# Side chains at a minibinder interface

The target is 2-heptaprenyl-1,4-naphthoquinone methyltransferase.

Target sequence: MEEKLTDEEKEYYSLTRKAFAALAPFYDIIAAPFSGVRDRVVSLTNAQEGAKILDVATGTGKQAFAFAEKGYETVGIDLSNAMLNVAKKKSKFKNARFEVADATNLPFEDNSFDVSCVSFALHDMPLSIRKKVLREMVRVTRTKGIIVVADYGLPESKISKFLIYHFTVLFEAEYYKDFVRSDLEPLLNRNRIKIIEKVTVLHGAGRILKGINNKL

Starting binder: MKKIYKAKAPPENTPEENKRFLKHLQSMALLVNLFKDLGYEDVGFRIESVTFDEEKQEYTITVEED

This is the structural model for those sequences.
Amino acid sequence: MEEKLTDEEKEYYSLTRKAFAALAPFYDIIAAPFSGVRDRVVSLTNAQEGAKILDVATGTGKQAFAFAEKGYETVGIDLSNAMLNVAKKKSKFKNARFEVADATNLPFEDNSFDVSCVSFALHDMPLSIRKKVLREMVRVTRTKGIIVVADYGLPESKISKFLIYHFTVLFEAEYYKDFVRSDLEPLLNRNRIKIIEKVTVLHGAGRILKGINNKL
Amino acid sequence: MKKIYKAKAPPENTPEENKRFLKHLQSMALLVNLFKDLGYEDVGFRIESVTFDEEKQEYTITVEED
């Protein structure tokens, strides 16, 4: 079965391979302000001891390491081999592993994970890709399992306006403007993710949404 | 205390792509420094410079640690 990619989807795959490969050596430096958010994601998740976690779009692995440090069995996936090479080189955890995968077609069986997480990645995706990624997260996470989404959000703050300018004008990430203007919560609800907890981070520029997988 | 990070540009990049990525790294450095200066996050360093060497095809980020 062959699925034809739109021009927007082709751009997403091209941008991910080129831009994030160039970024990988510097990612920990430029992502430094996000370290506290990663700990908040783990504490908000609050899963049972030994829970099996999938970290989608794990990048250089920092979110996956935060889960692994708390004793969770963690799998991090990313489309960028360059990012994952950094993650594998940095990893100190026997309970964290990393593999190259396309989150729109995850190489895991239904109900393989107790928790799945995607942090600060959806804003880089066109809506059609975001929908496919969320659908796959729902599929691989057990019924009544936990789905955590952390990403930029509104309101119209000085920091939010700076981020819009930065991503749309300087970084040329066309999808960020659409992402900020779309309501992430209805998208989660339409994918049968019942939001049970919300936390504001980055002084209002971001949020963490904890949901329950209400799939049938 | 200064710390220096270097990485080669992907060899398949055009000069225009390299310049655009340099602007991106410089913009992200401003964001990191903004968060530090406002006290929003304790990052433990400032980014002093982000440069690109045309002959070496290499990016350099220089940080000043607290």
């Amino acid at each position: 079965m062959e699925e034809k990619l739109t021009d927007e989807e082709k751009e997403y795959y091209s941008l991910t391979r080129k831009a994030f490969a160039a970024l990988a050596p510097f990612y920990d430096i430029i992502a430094a302000p996000f370290s506290g958010v990663r700990d908040r994601v783990v504490s908000l998740t609050n899963a049972q001891e030994g829970a099996k976690i999938l970290d989608v779009a794990t990048g250089t692995g920092k979110q996956a390491f935060a889960f692994a440090e708390k004793g969770y069995e963690t799998v991090g996936i990313d489309l960028s081999n360059a990012m994952l090479n950094v993650a594998k080189k940095k990893s100190k955890f026997k309970n964290a592993r990393f593999e190259v995968a396309d989150a729109t077609n995850l190489p895991f069986e239904d109900n393989s994970f107790d928790v799945s997480c995607v942090s600060f990645a959806l804003h880089d995706m066109p809506l059609s890709i975001r929908k496919k990624v969320l659908r796959e997260m729902v599929r691989v996470t057990r019924t009544k399992g936990i789905i955590v989404v952390a990403d930029y959000g509104l309101p119209e703050s000085k920091i939010s306006k700076f981020l819009i300018y930065h991503f749309t004008v300087l970084f040329e990430a066309e999808y960020y403007k659409d992402f900020v203007r779309s309501d992430l919560e209805p998208l989660l609800n339409r994918n049968r993710i019942k939001i049970i907890e919300k936390v504001t981070v980055l002084h209002g520029a971001g949020r963490i949404l904890k949901g329950i997988n209400n799939k049938l | 205390m200064k710390k220096i990070y270097k990485a080669k540009a992907p060899p398949e990049n055009t000069p225009e792509e390299n310049k655009r990525f340099l602007k991106h790294l410089q913009s992200m450095a401003l964001l990191v420094n903004l968060f530090k200066d406002l006290g929003y996050e304790d990052v433990g360093f400032r980014i002093e410079s982000v440069t690109f060497d045309e002959e070496k095809q290499e990016y350099t980020i220089t940080v000043e640690e607290d």

All structures and binding changes described here are computational predictions, not measurements.

## The binder's helix and the following loop

The first mutant, Lys6Leu + Val43Glu + Ile61Val, scores below the starting design, which remains the reference. In the reference, the binder's loop residue Val43 rests against target Ala32 and Pro33, while strand residues Ile61 and, marginally, Lys6 meet target Phe26. The mutant cannot be placed reliably on the target. A charge beside nonpolar Ala32 and Pro33 may be costly, but any of the three substitutions could contribute.

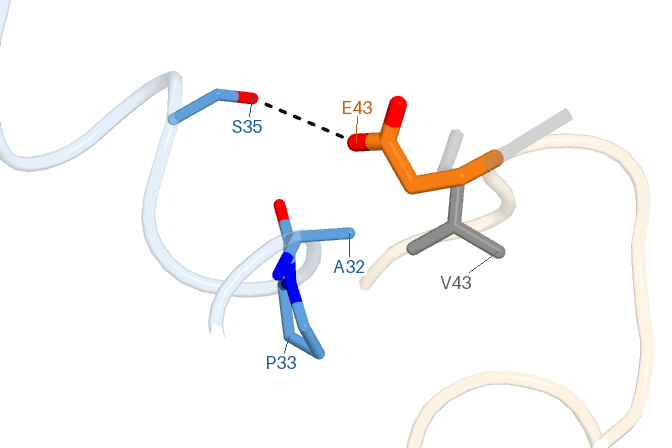
Val43Glu near target Ala32, Pro33 and Ser35, with the old side chain gray, the new one orange and target residues blue. Only one of the repeated predictions is pictured each time, with dashes for its possible hydrogen bonds; a bond that most other predictions lack is treated as absent in the text.

Leu34Phe scores about level with the reference and is not kept. This helix position has no steady partner as leucine, whereas phenylalanine reaches target Ile159. Binder Tyr40 also gains target Leu202, but binder Leu31 loses target Phe162, so the changes may offset one another.

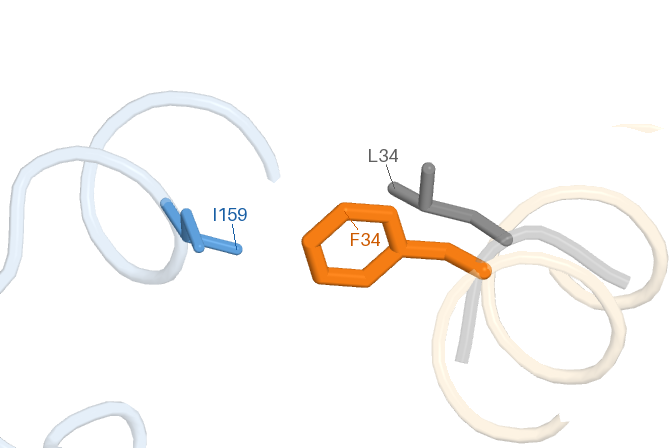
Leu34Phe beside target Ile159.

Phe35Thr + Val43Ala + Phe45Ser scores below the reference. The original side chains cover a nonpolar stretch of the target: Phe35 meets Pro33 and Leu202, Val43 meets Ala32 and Pro33, and Phe45, on the second strand, meets Ile29 and Ala32. The mutant's placement is uncertain, but shrinking all three probably buries less hydrophobic surface.

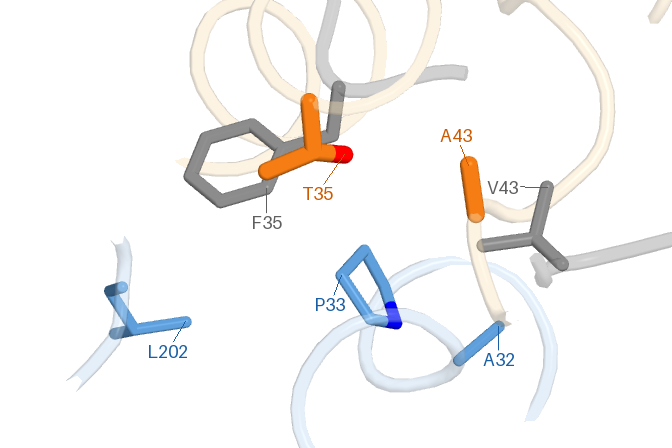
Phe35Thr and Val43Ala with target Ala32, Pro33 and Leu202.

His24Leu + Glu41Met + Phe45Leu also falls below the reference. Beforehand, the binder's helix residue His24 touches target Phe171, and its loop residue Glu41 touches target Pro33. No dependable arrangement emerges afterward. All three replacements are hydrophobic, which suggests that greasiness alone cannot replace the original shapes.

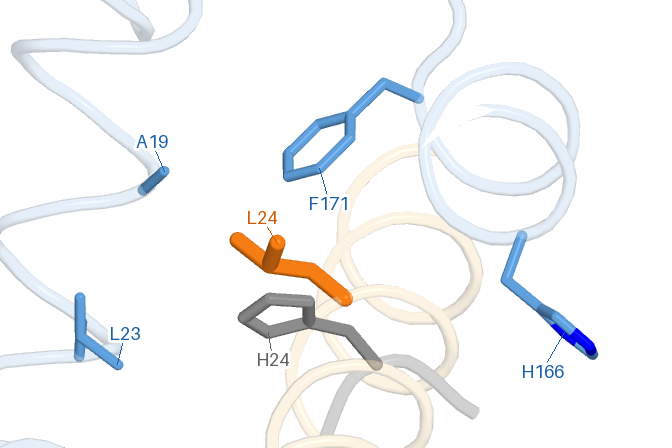
His24Leu among target Ala19, Leu23, His166 and Phe171.

## The strands and the loop before the helix

Tyr59Phe + Val63Ile scores above the reference and takes its place. On the binder's third strand, position 59 sheds a hydroxyl and stays against target Phe26, while position 63 only grazes target Ile29 before and after. Elsewhere, binder Glu41 gains target Leu202 and binder Leu31 loses target Phe162. These shifts do not clearly explain the gain, and neither substitution can be credited alone.

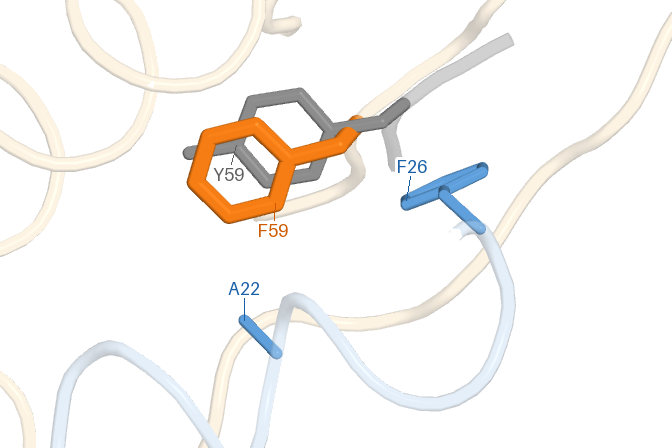
Tyr59Phe with target Ala22 and Phe26.

With Pro10Asn + Phe45Glu, the design scores far below the new reference. Binder Pro10 had rested on target Ala22 and probably stiffened its loop, while binder Phe45 had covered target Ile29 and Ala32. The new contacts cannot be trusted, but a looser loop and a carboxylate facing nonpolar side chains are both plausible costs.

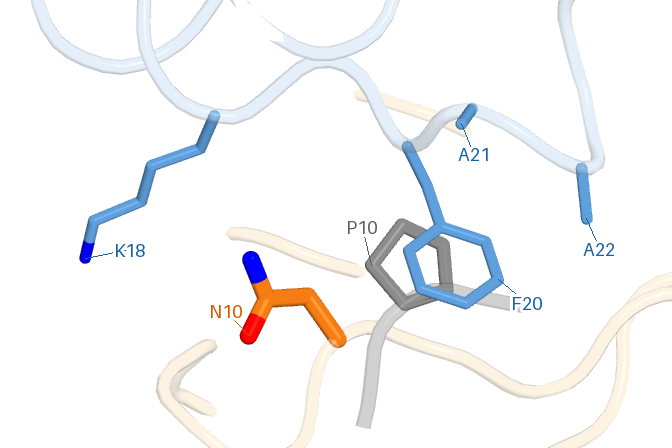
Pro10Asn near target Lys18, Phe20, Ala21 and Ala22.

Phe59Thr scores above the reference and is carried forward. Threonine touches target Phe26 just as phenylalanine did, so the contacts do not explain the improvement. Its beta-branched side chain may suit the strand better, and an aromatic ring appears unnecessary here.

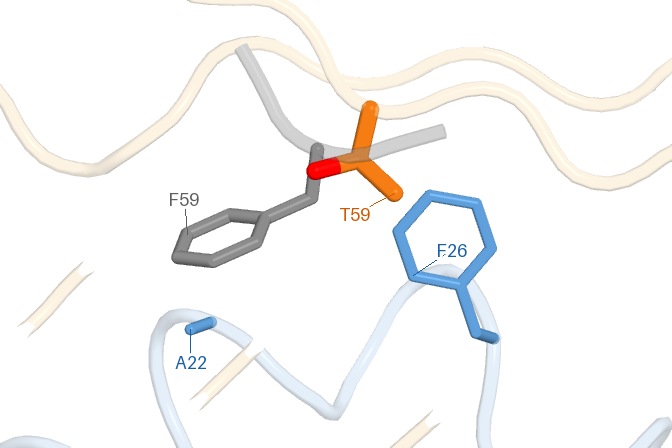
Phe59Thr with target Ala22 and Phe26.

## The helix face and its flanking loops

Phe21Tyr + Phe35Arg + Phe45Leu lands far below the reference. Binder Phe21 normally lies against target Ala22 and Leu23, with Phe35 farther along the helix against target Pro33 and Leu202. The mutant has no reliable binding geometry. Arginine seems poorly suited to that nonpolar patch, but this result cannot judge the substitutions separately.

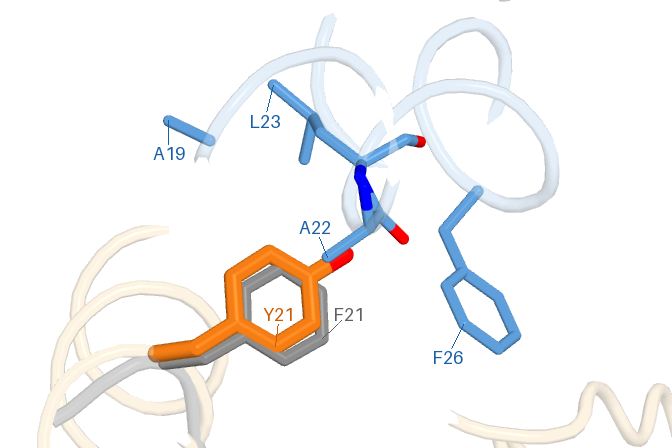
Phe21Tyr, laid onto the earlier design's pose, with target Ala19, Ala22, Leu23 and Phe26.

Glu12Asp scores about the same as the reference, which stays. The binder's loop glutamate has no lasting target contact, and aspartate only brushes target Lys18. Keeping the charge at a peripheral position would be expected to change little.

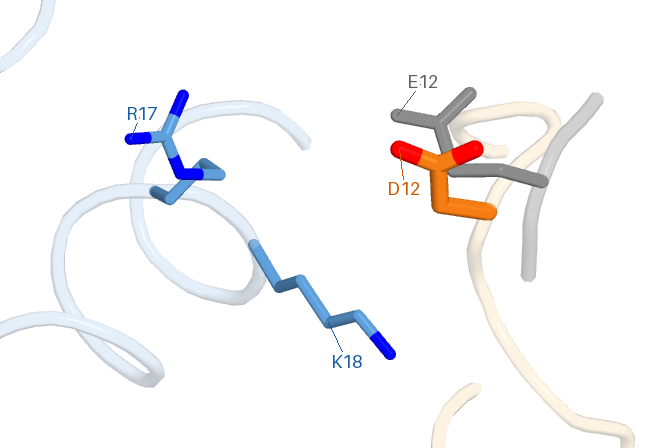
Glu12Asp near target Arg17 and Lys18.

Phe21Leu + Val43Leu roughly ties with the reference and is set aside. Position 21 retains target Ala22 and Leu23, and position 43 retains target Ala32 and Pro33. Binder Arg20 gains target Leu170, and binder His24 and Leu25 gain target Leu23, while binder Ile61 loses target Ile29. Both substituted sites seem to tolerate another nonpolar shape, at least together.

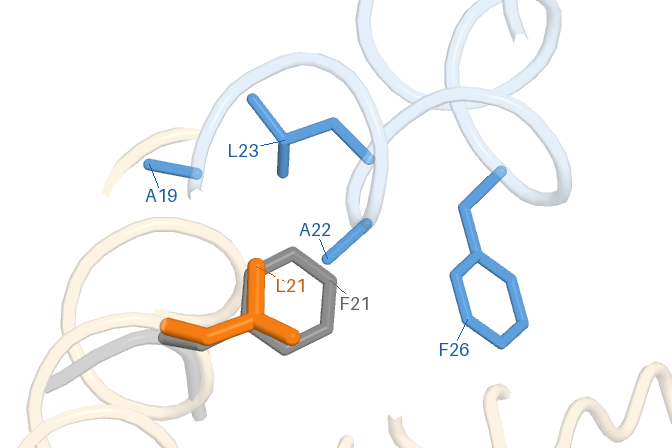
Phe21Leu among target Ala19, Ala22, Leu23 and Phe26.

Phe35Pro alone scores far below the reference. It removes the ring that covered target Pro33 and Leu202, and the binder's position becomes uncertain. Proline also lacks the backbone NH used in helical hydrogen bonds, so the cost may reflect helix distortion as well as lost packing.

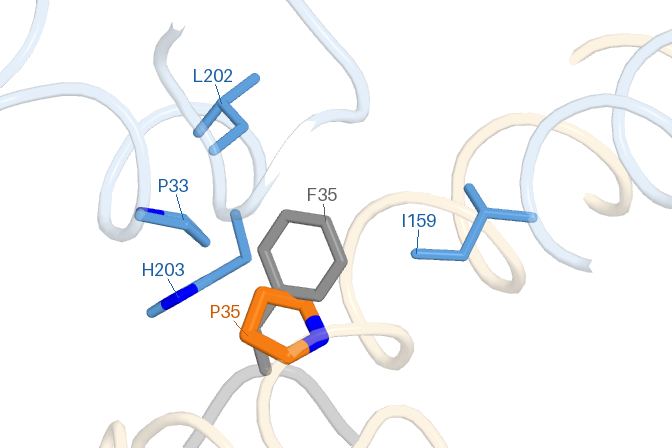
Phe35Pro with target Pro33, Ile159, Leu202 and His203.

Phe21Tyr + Leu31Val + Tyr40Phe scores above the reference and replaces it. Binder Tyr21 keeps target Ala22, gives up Leu23 and adds Lys18, Ala19 and Leu170. Binder Val31, though smaller than leucine, keeps target Leu163 and adds His166 and Phe167. In the loop, Phe40 stays against target His203.

Nearby, binder Arg20 now lies against target Leu170 and hydrogen-bonds to its backbone, and binder Lys23 reaches target Val169. The helix may be seating more closely, though no single substitution can claim the gain. Phe21Tyr also appeared in a much poorer mutant, which shows the risk of judging a substitution by its companions.

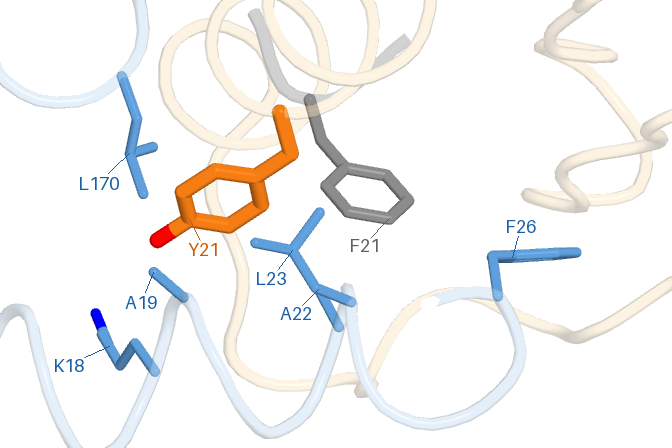
Phe21Tyr with target Lys18, Ala19, Ala22, Leu23, Phe26 and Leu170.

## Around target Phe26 and Pro33

Phe35His + Thr59Asp comes in below this reference. Binder Phe35 now spans target Pro33, Leu163, Leu202 and His203, of which the more polar histidine keeps only Pro33. Binder Asp59 still touches target Phe26 but brings a charge beside the ring. Target Val169 trades binder Ser27 for His24, and binder Leu30 loses target Phe162. Added polarity at either substituted site could be responsible.

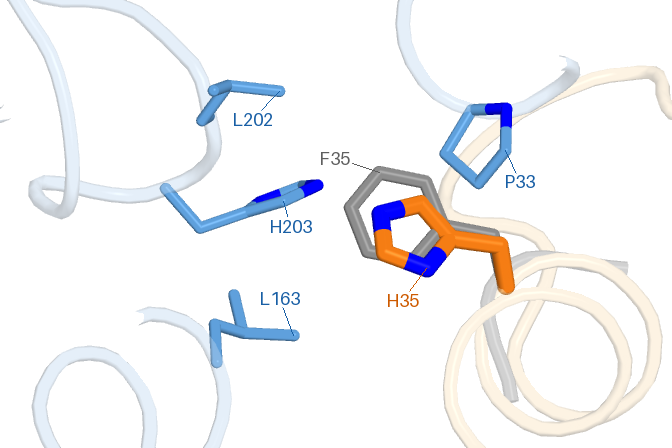
Phe35His with target Pro33, Leu163, Leu202 and His203.

Tyr5Ala scores below the reference. On the binder's first strand, tyrosine bridges target Phe26 and Ile29, whereas alanine reaches only Phe26. Binder Glu17, Ser27 and Leu30 also lose their packing against target Lys18, Val169 and Phe162, respectively, so the large side chain may help position the whole binder.

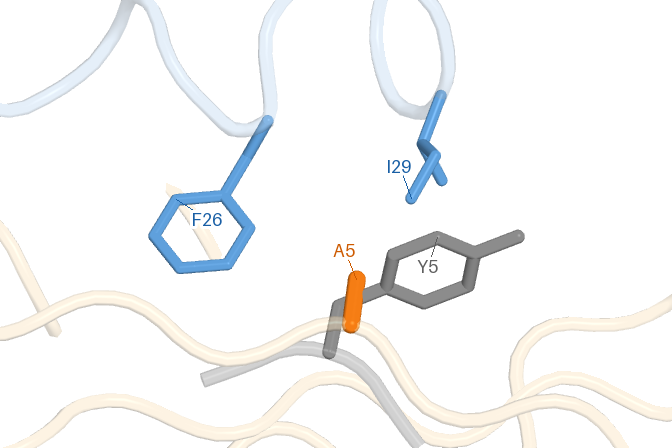
Tyr5Ala beside target Phe26 and Ile29.

## From target Leu170 to His203

Arg20Trp drops the design far below the reference. Tryptophan meets target Leu15, Ala19 and Phe171, but gives up arginine's packing and backbone hydrogen bond with target Leu170. Binder Tyr21 also loses Leu170, and binder Lys23 and Ser27 lose target Val169. Although binder His24 gains target Phe171 and Ser27 gains target Leu170, the new packing apparently cannot replace the arrangement that arginine supports.

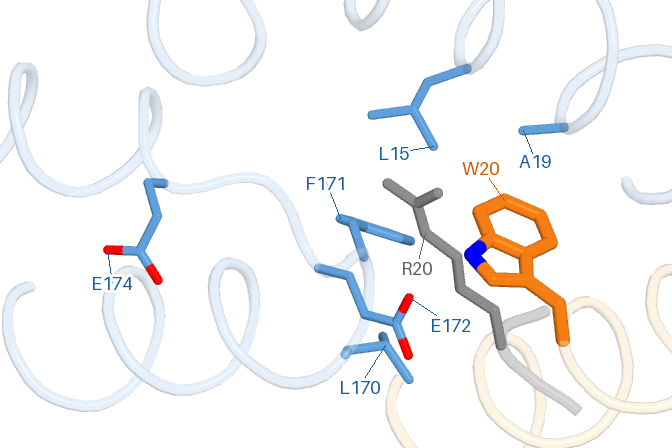
Arg20Trp with target Leu15, Ala19, Leu170, Phe171, Glu172 and Glu174.

Tyr5Phe + Lys23Phe + Met28Leu likewise scores far below the reference. Binder Phe5 keeps tyrosine's partners, but position 23 moves from target Val169 to His166, and position 28 keeps target Ile30 while losing Phe167. Binder His24 leaves target Leu23 and hydrogen-bonds to target His166, among other shifts. Branched leucine may lack methionine's reach, though its effect is not isolated.

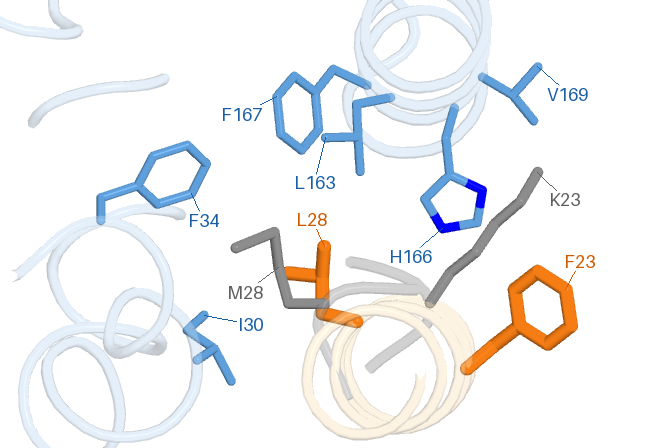
Met28Leu and Lys23Phe with target Ile30, Phe34, Leu163, His166, Phe167 and Val169.

Phe35Glu + Phe40Val scores far below the reference. Both binder rings had touched target His203, with Phe35 also covering target Pro33, Leu163 and Leu202. The model finds no convincing placement for the mutant. Removing both rings and introducing a charge probably leaves a poor match for this largely nonpolar patch.

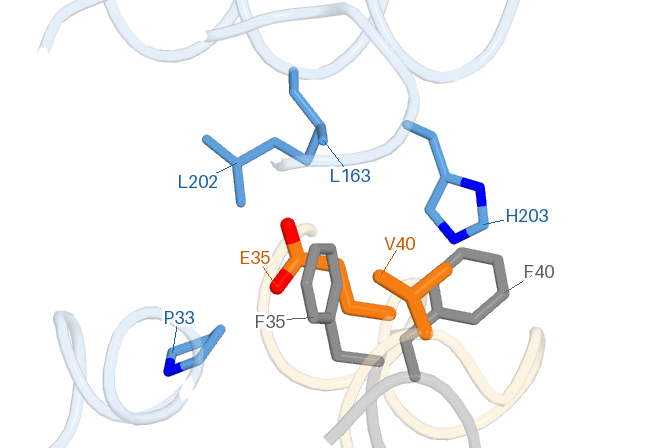
Phe35Glu + Phe40Val with target Pro33, Leu163, Leu202 and His203.

## The whole interface

The best design carries Phe21Tyr + Leu31Val + Tyr40Phe + Tyr59Thr + Val63Ile. It scores far above the start, and its interface is predicted with confidence.

Final binder: MKKIYKAKAPPENTPEENKRYLKHLQSMALVVNLFKDLGFEDVGFRIESVTFDEEKQETTITIEED

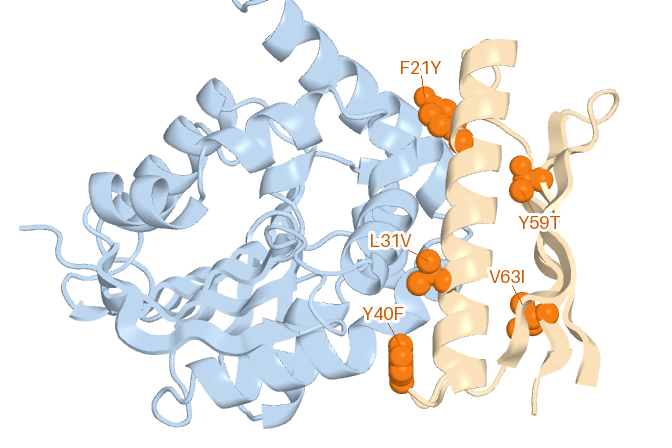
The final complex, with the target pale blue, the binder pale orange and side chains that differ from the start as orange spheres.

The predictions favor a broad hydrophobic face with a few polar anchors. On the binder's strands, they favor a large ring at position 5 over target Phe26 and Ile29, and threonine over phenylalanine at 59. Binder Phe45, against target Ile29 and Ala32, looks worth keeping, although it is only ever changed alongside other residues.

On the binder's helix, they favor Arg20 for its hydrogen bond to the backbone of target Leu170, and Phe35 for the patch around target Pro33 and Leu202. Binder Tyr21, Val31 and loop residue Phe40 are favored as a set, with Met28 retained between target Ile30 and Phe167.

The predictions argue most directly against alanine at binder position 5, tryptophan at 20 and proline at 35. Combined substitutions also suggest avoiding charged or small polar side chains at 35 and 45, and a charge at 43.